Biochemist: A cysteine on a helix marks this site on the aldoketomutase from Mycobacteriales, and the binder is a nanobody. Numbering is sequential along each chain.

The target is: MTVQESGAPTLLSLTALRVADLERSAEFYTRGCGFAHDKDLDTPTFRASIVRAGAAGLELVVPTGIEGETPHEHGNMFVKIVLNTDDVRERMADACRHGGVEEAPATELEAYGMVIGTVRDPDGYLVEFVQRG

The starting nanobody is: QVQLQESGGGLVQPGGSLRLSCAASGYTSGKYNMNWVRQAPGEGREWVSGILWSSGYTYYADSVKGRFTIARDNVKNTLYLLMDSLKSDDTAVYYCARWDYDRSTRKVNTYWGQGTQVTVSS

Here is the predicted structure of the unmutated complex.
Amino acid sequence: MTVQESGAPTLLSLTALRVADLERSAEFYTRGCGFAHDKDLDTPTFRASIVRAGAAGLELVVPTGIEGETPHEHGNMFVKIVLNTDDVRERMADACRHGGVEEAPATELEAYGMVIGTVRDPDGYLVEFVQRG
Amino acid sequence: QVQLQESGGGLVQPGGSLRLSCAASGYTSGKYNMNWVRQAPGEGREWVSGILWSSGYTYYADSVKGRFTIARDNVKNTLYLLMDSLKSDDTAVYYCARWDYDRSTRKVNTYWGQGTQVTVSS
Repeated sequence: MTVQESGAPTLLSLTALRVADLERSAEFYTRGCGFAHDKDLDTPTFRASIVRAGAAGLELVVPTGIEGETPHEHGNMFVKIVLNTDDVRERMADACRHGGVEEAPATELEAYGMVIGTVRDPDGYLVEFVQRG
Repeated sequence: QVQLQESGGGLVQPGGSLRLSCAASGYTSGKYNMNWVRQAPGEGREWVSGILWSSGYTYYADSVKGRFTIARDNVKNTLYLLMDSLKSDDTAVYYCARWDYDRSTRKVNTYWGQGTQVTVSS
């Protein structure tokens, strides 16, 4: 008789982002930011691509039904996505090659042992790359 | 609006050199990067090189590293691609392109020139 243990802690799995062009955003996060493609969804009311950096990831969503007719609005409450990487300058170059625009150049924060830079994704979401050491 | 116009393409022998230019006009208030993208007959577009306009950081596709150099002239508002050691598989239409972040709409817009033909043949 085999007993399976349960009770794993809560894990952050996906954050969903509305995007205007699914293929463009998927390219930005995979080829640009180093995420791995997980799966695609195609339903009567939306299309989505799931992309992951490790266990956590993003669900990139294009609504198609009634919600798809609603204008694309960011508001001011969602600030940024933060990604750890071993090489901020090289990762920002890849992100900008694949549809991103540099917002703040890679800058050494010596007091904190970090390099930080930011890129706007194709829909204007702010992505911050952080390198420690 | 931004307008881009390429020039400098032509016919050259393998091992030869060319300099492409991209004149940019029009107003922009946001951050942007400039790119060279090429398209060979019957193929999709292939990114070649880019420059982050404010920081000046340059980067290249592996297929052109060491042979091509991207450069800018901020006074003339012109982007260059200096191509050395050209090979037959560099034959393509070369496009100047710009990814431009528009703060008012919070979207990245893309602008493309009309392209300039580069032909490398023996």

How do they meet?

Structural biologist: The nanobody's CDR1 and CDR2 cover that cysteine, the target's C96, while CDR3 reaches the strands and loops around target V101 and P122. All structures and effects here come from computation, with nothing measured experimentally.

Biochemist: What happens with L52D and Y59V in the nanobody's CDR2, plus R106A in CDR3?

Structural biologist: Predicted binding is greatly reduced. Binder L52 and Y59 originally lie against target C96, and R106 hydrogen-bonds to the backbone of target G75. The mutant has no reliable placement, and no single mutation can be blamed.

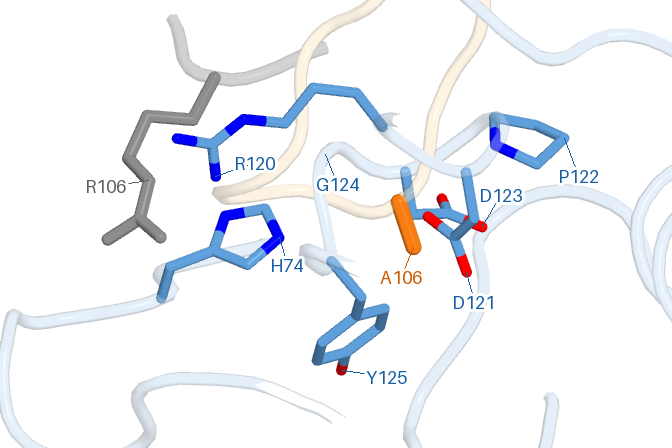
R106A is overlaid on the earlier pose near target H74 and R120, with the old side chain gray, the new orange and target residues blue. In every panel, a dashed line is a polar contact in that particular model; the description keeps to bonds found in a majority of the models.

Biochemist: And V108F alone, in CDR3?

Structural biologist: It is far less likely to bind, by the model. Binder V108 nestles against target V101 and P122, sharing a backbone hydrogen bond with the proline. The mutant's position is uncertain, but a rigid ring may be too bulky here.

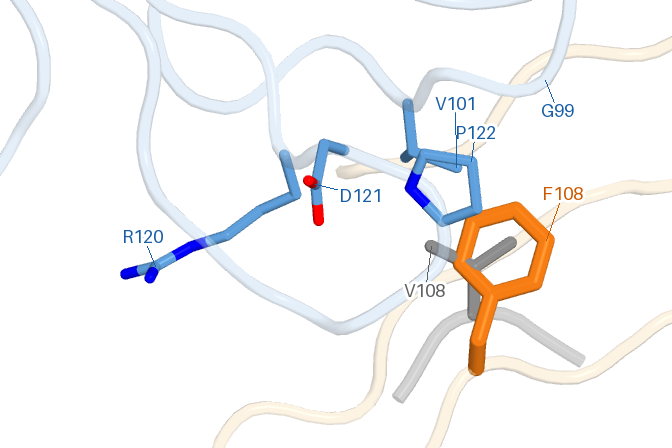
V108F is shown beside target V101 and P122.

Biochemist: What about L52K with R106N?

Structural biologist: Predicted binding falls sharply. The leucine touching target C96 and E102 becomes charged, and the arginine reaching target H74 becomes shorter. Either could matter, and no dependable complex emerges.

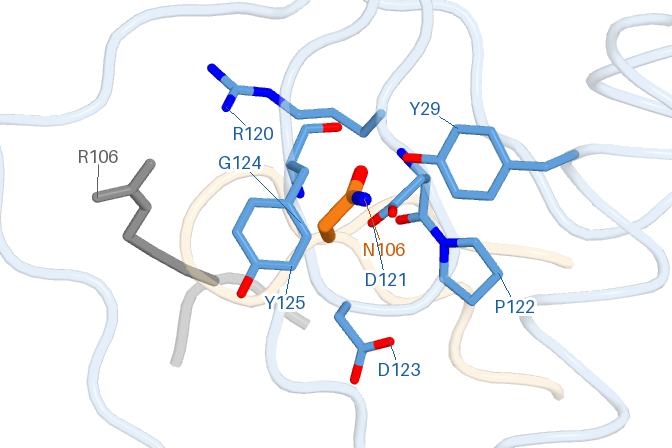
R106N is overlaid on the earlier pose near target R120 and D123.

Biochemist: How do N33Y in CDR1 and Y101N in CDR3 fare?

Structural biologist: The model makes binding much less likely. Binder N33 starts against target C96, and binder Y101 against target V101, R120 and G124. Crowding at one position or lost surface at the other is plausible, but the mutant cannot be placed confidently.

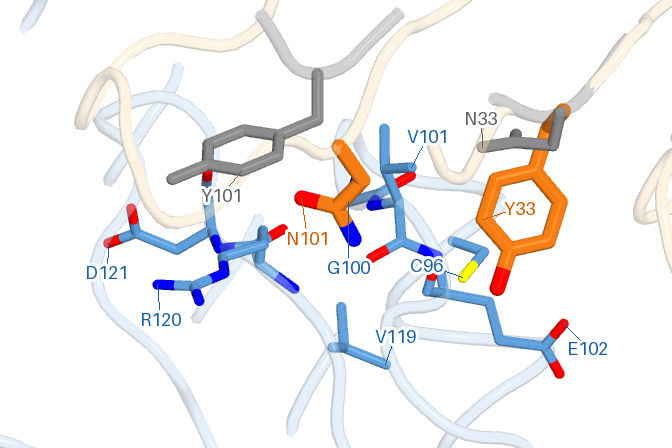
Y101N and N33Y are overlaid on the earlier pose near target C96, V101 and R120.

Biochemist: Suppose CDR3 takes Y101W, R106Y and V108T.

Structural biologist: Predicted binding is strongly reduced. These positions originally cover target H74, V101, R120 and P122. The mutations enlarge a ring, remove a charge and add a hydroxyl at a nonpolar contact, with no trustworthy structure to separate their effects.

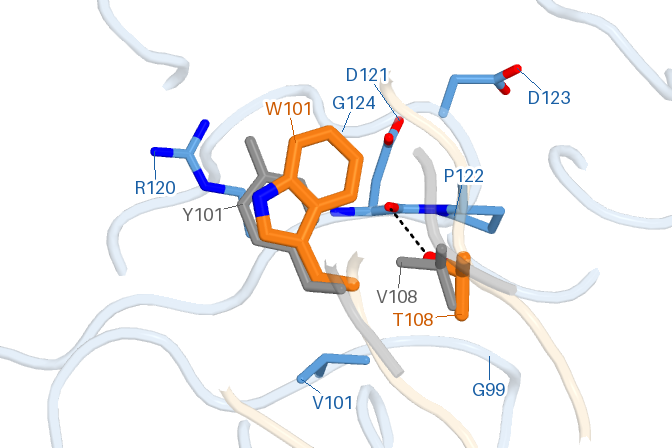
V108T and Y101W appear with target V101, R120 and P122.

Biochemist: What does N33T do by itself?

Structural biologist: It leaves the nanobody far less likely to bind, by the model. Threonine branches close to the backbone and might fit poorly where asparagine meets target C96, although its own contacts are unresolved.

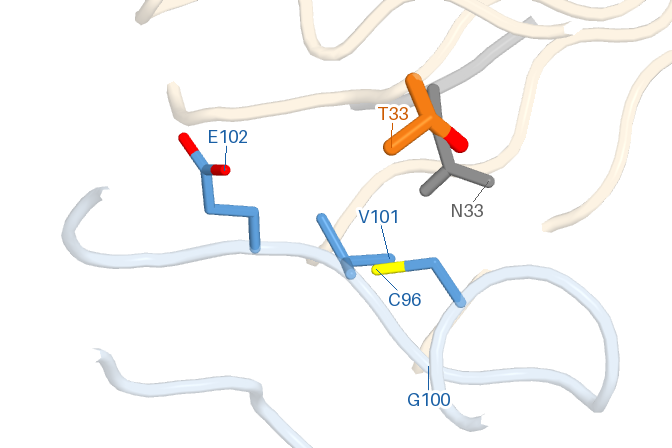
N33T is shown near target C96, G100 and E102.

Biochemist: And K107R, V108M and T110Y, all in CDR3?

Structural biologist: Predicted binding is improved, and this becomes the working design. Binder R107 rests on target H72, which lysine only grazes. M108 gives up valine's backbone hydrogen bond but reaches target D123 as well as V101 and P122. Where threonine has no steady partner, Y110 meets target R24, G99 and P122 and hydrogen-bonds to the G99 backbone. Binder Y57 leaves target A93. Longer reach probably helps, though the credit is shared.

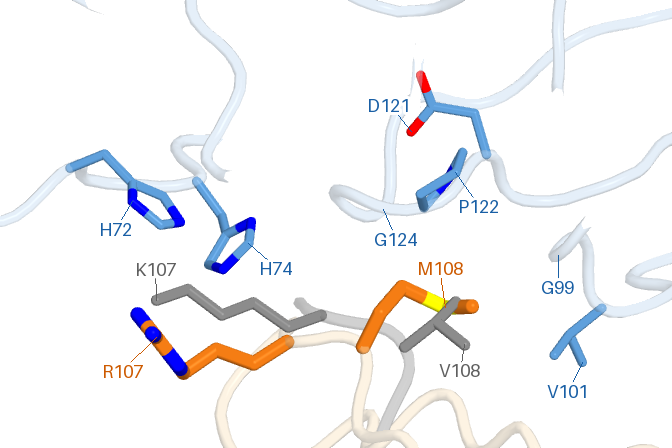
V108M and K107R appear with target H72, V101 and P122.

Biochemist: What if that design takes the reversal Y110T?

Structural biologist: Predicted binding drops steeply. Threonine keeps none of the tyrosine's contacts, and binder Y57 returns to target A93. The ring and its hydrogen bond seem important in this background.

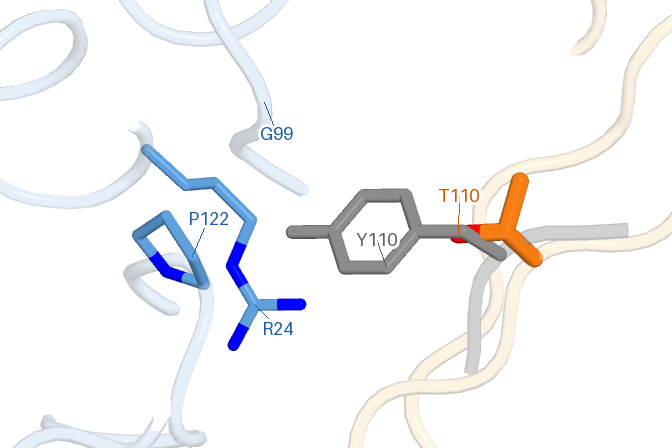
Y110T is shown with target R24, G99 and P122.

Biochemist: And Y110T together with W99N and M108V in the same loop?

Structural biologist: Predicted binding is essentially unchanged, so the working design stays. The tyrosine contacts vanish again, but binder N99 trades tryptophan's packing for a hydrogen bond to the target's C96 backbone. The V108 backbone bonds to target R24 and P122, and binder N33, S54 and Y59 also gain hydrogen bonds. This network may offset the missing ring.

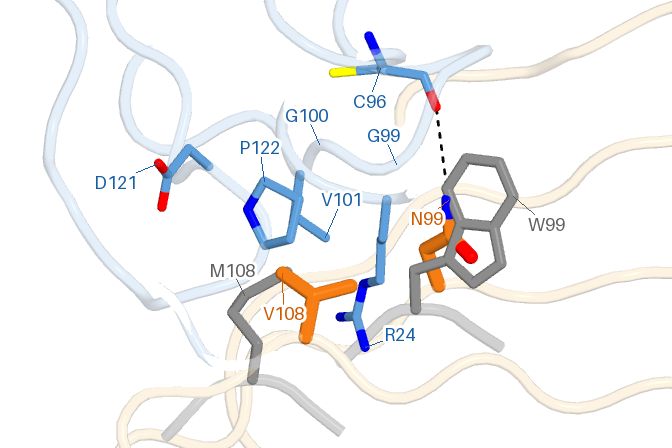
M108V and W99N appear with target R24, C96 and P122.

Biochemist: How does L52A fare?

Structural biologist: The mutant is more likely to bind, by the model, and becomes the working design. Alanine loses leucine's contact with target C96 but still touches E102. Binder N33 gains a hydrogen bond to the target's E102 backbone, and S55 meets target P105. A smaller side chain may let its neighbours settle against the strand.

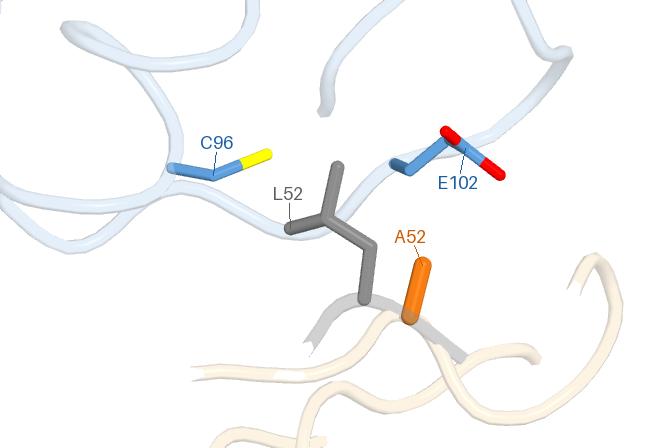
L52A is shown beside target C96 and E102.

Biochemist: What about Y110H?

Structural biologist: Predicted binding is reduced. Histidine still touches target R24 but loses G99 and P122, including the hydrogen bond to G99. Its shorter side chain apparently cannot span the same gap.

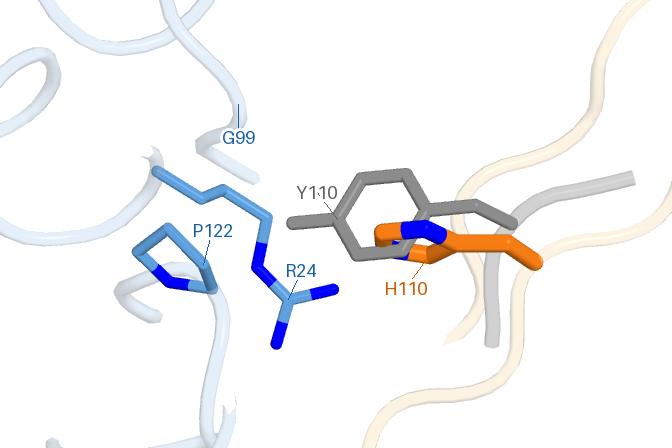
Y110H appears with target R24, G99 and P122.

Biochemist: And Y32S in CDR1 with Y57D in CDR2?

Structural biologist: Predicted binding improves, and both join the working design. Binder position 32 only brushes target V101 before and after. D57 makes fuller contact with target E102 than tyrosine does, although like charges should repel. Binder N33 gains a hydrogen bond to the target's G100 backbone, but the contacts do not clearly explain the improvement.

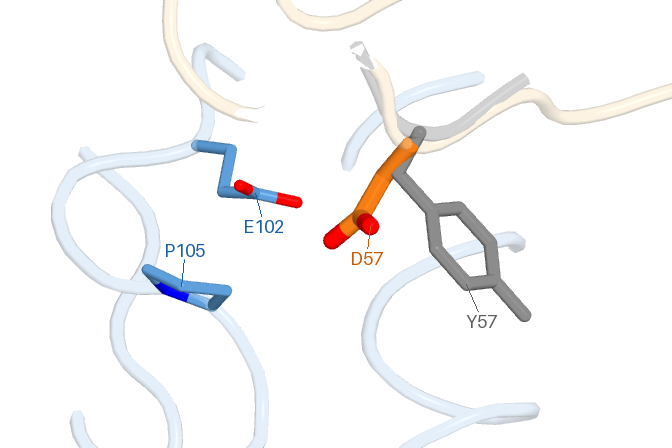
Y57D is shown near target E102 and P105.

Biochemist: What follows from N33T with M108V?

Structural biologist: By the model, binding is less likely. Threonine keeps the bond to the target's G100 backbone but loses the one to E102. Valine recovers its backbone bond with target P122 while losing D123. Either loss could contribute.

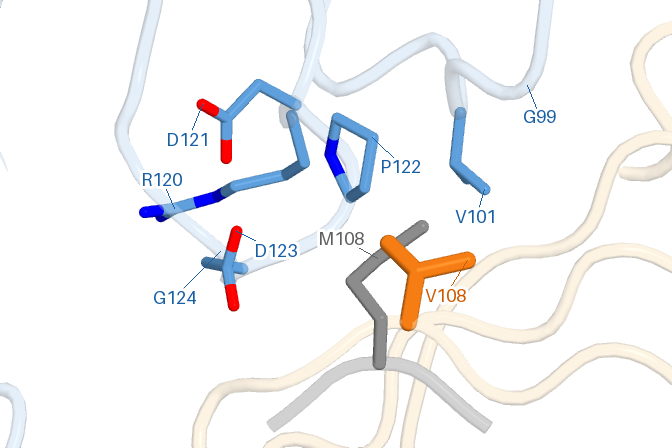
M108V appears with target V101, P122 and D123.

Biochemist: How about S55R in CDR2?

Structural biologist: Predicted binding is greatly reduced. Serine hydrogen-bonds to target E102 and touches P105, whereas arginine merely skims P105 and A106. Binder N33 and A52 also lose their E102 contacts, though W53 and S54 gain bonds there. Arginine seems too long to exploit the nearby negative charge.

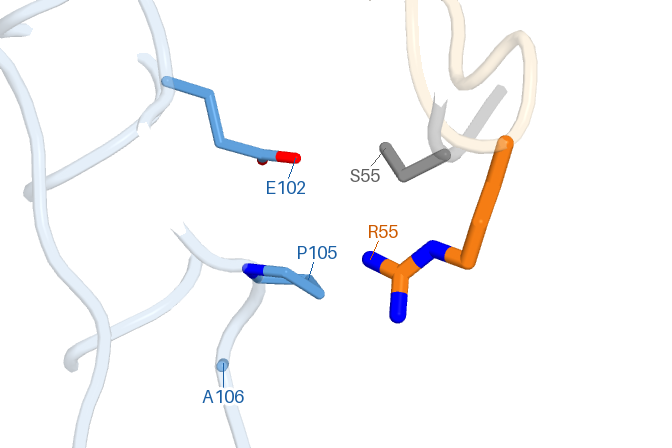
S55R is shown with target E102, P105 and A106.

Biochemist: And N33T, R107K and M108V together?

Structural biologist: That mutant is less likely to bind, by the model. Binder T33 loses both of asparagine's bonds to the target backbone, and V108 again falls short of target D123. Lysine touches that aspartate but lacks arginine's hydrogen bonds to target H72. The lost bonds may share the blame.

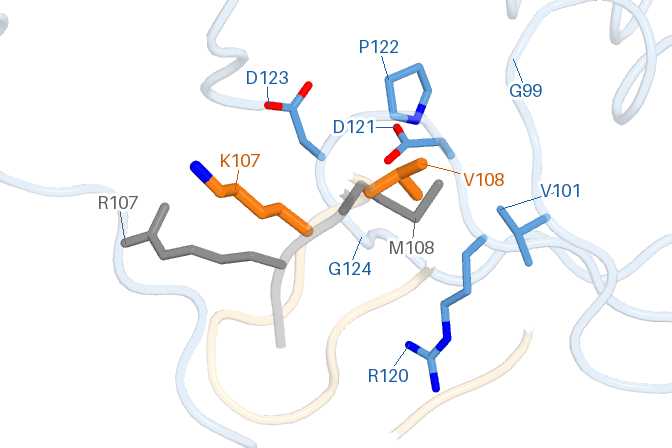
M108V and R107K appear with target V101, P122 and D123.

Biochemist: What do N33G and R106K do?

Structural biologist: They cut predicted binding severely. Glycine removes the amide that bonds to target G100 and E102, and lysine replaces an arginine lying along target H74, G75 and N76. No reliable arrangement emerges to show which matters more.

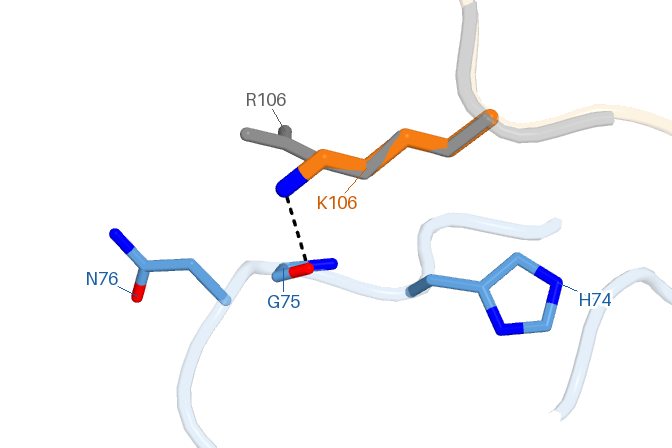
R106K is shown beside target H74, G75 and N76.

Biochemist: And N33D with S55G?

Structural biologist: Binding becomes far less likely, by the model. Both original side chains hydrogen-bond to target E102. Aspartate cannot donate as asparagine does, and glycine has no hydroxyl. That could explain it, but the mutant's placement is uncertain.

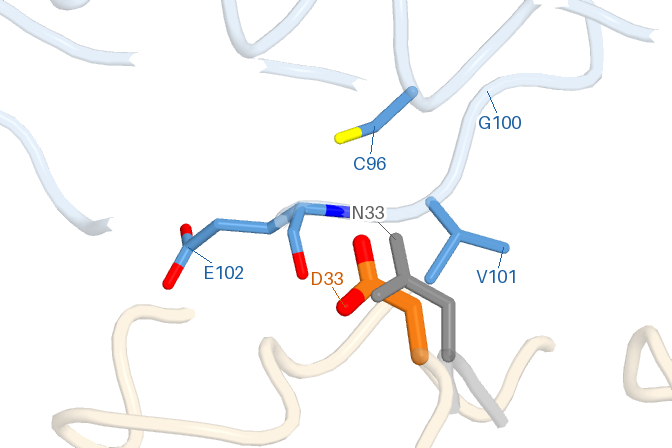
N33D is overlaid on the earlier pose near target G100, V101 and E102.

Biochemist: What about W99M?

Structural biologist: Predicted binding is reduced. The binder's tryptophan lies against target R97 and G99, while methionine shifts to G99 and V101. Binder Y110 also loses its packing against target G99. Methionine seems to supply neither the broad ring nor the hydrogen bond seen with asparagine.

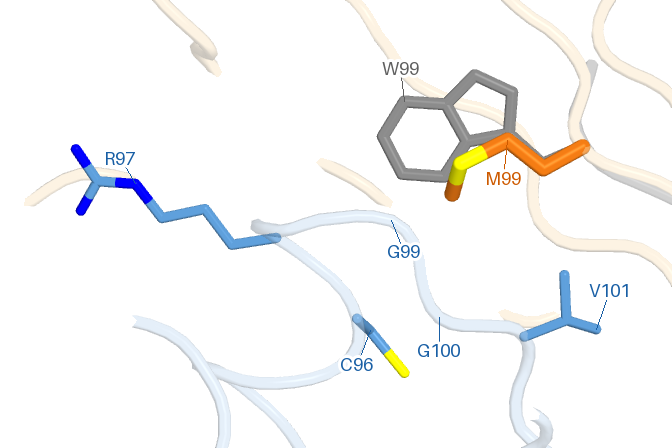
W99M appears with target R97, G99 and V101.

Biochemist: Which design comes out best overall?

Structural biologist: The one carrying Y32S, L52A, Y57D, K107R, V108M and T110Y. Its predicted binding is greatly improved over the start, and its interface is confidently modelled.

Its sequence is: QVQLQESGGGLVQPGGSLRLSCAASGYTSGKSNMNWVRQAPGEGREWVSGIAWSSGDTYYADSVKGRFTIARDNVKNTLYLLMDSLKSDDTAVYYCARWDYDRSTRRMNYYWGQGTQVTVSS

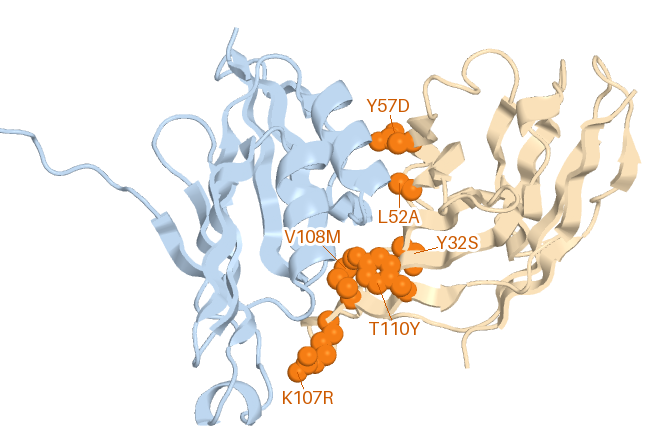
The whole final complex shows the target in pale blue and the binder in pale orange, with side chains that differ from the start as orange spheres.

Biochemist: So what does this target want from a binder?

Structural biologist: The predictions favor compact residues around target G100 to E102: asparagine at binder position 33 to bond with the backbone, alanine at 52 to leave room, and serine at 55 to bond with the glutamate. Binder W47, Y59 and W99 lay aromatic rings against the neighbouring helix.

In CDR3 they favor reach, especially tyrosine at 110 against target G99, although a combination with more hydrogen bonds does about as well without it. Arginine at 107 by target H72 and flexible methionine at 108 over target V101 and P122 are supported only in combination, as is keeping binder Y101 and R106.

Taken singly, the predictions argue against threonine at binder position 33, arginine at 55, methionine at 99, phenylalanine at 108, and histidine or threonine at 110. Fit and hydrogen bonding appear to be better guides here than simply pairing opposite charges.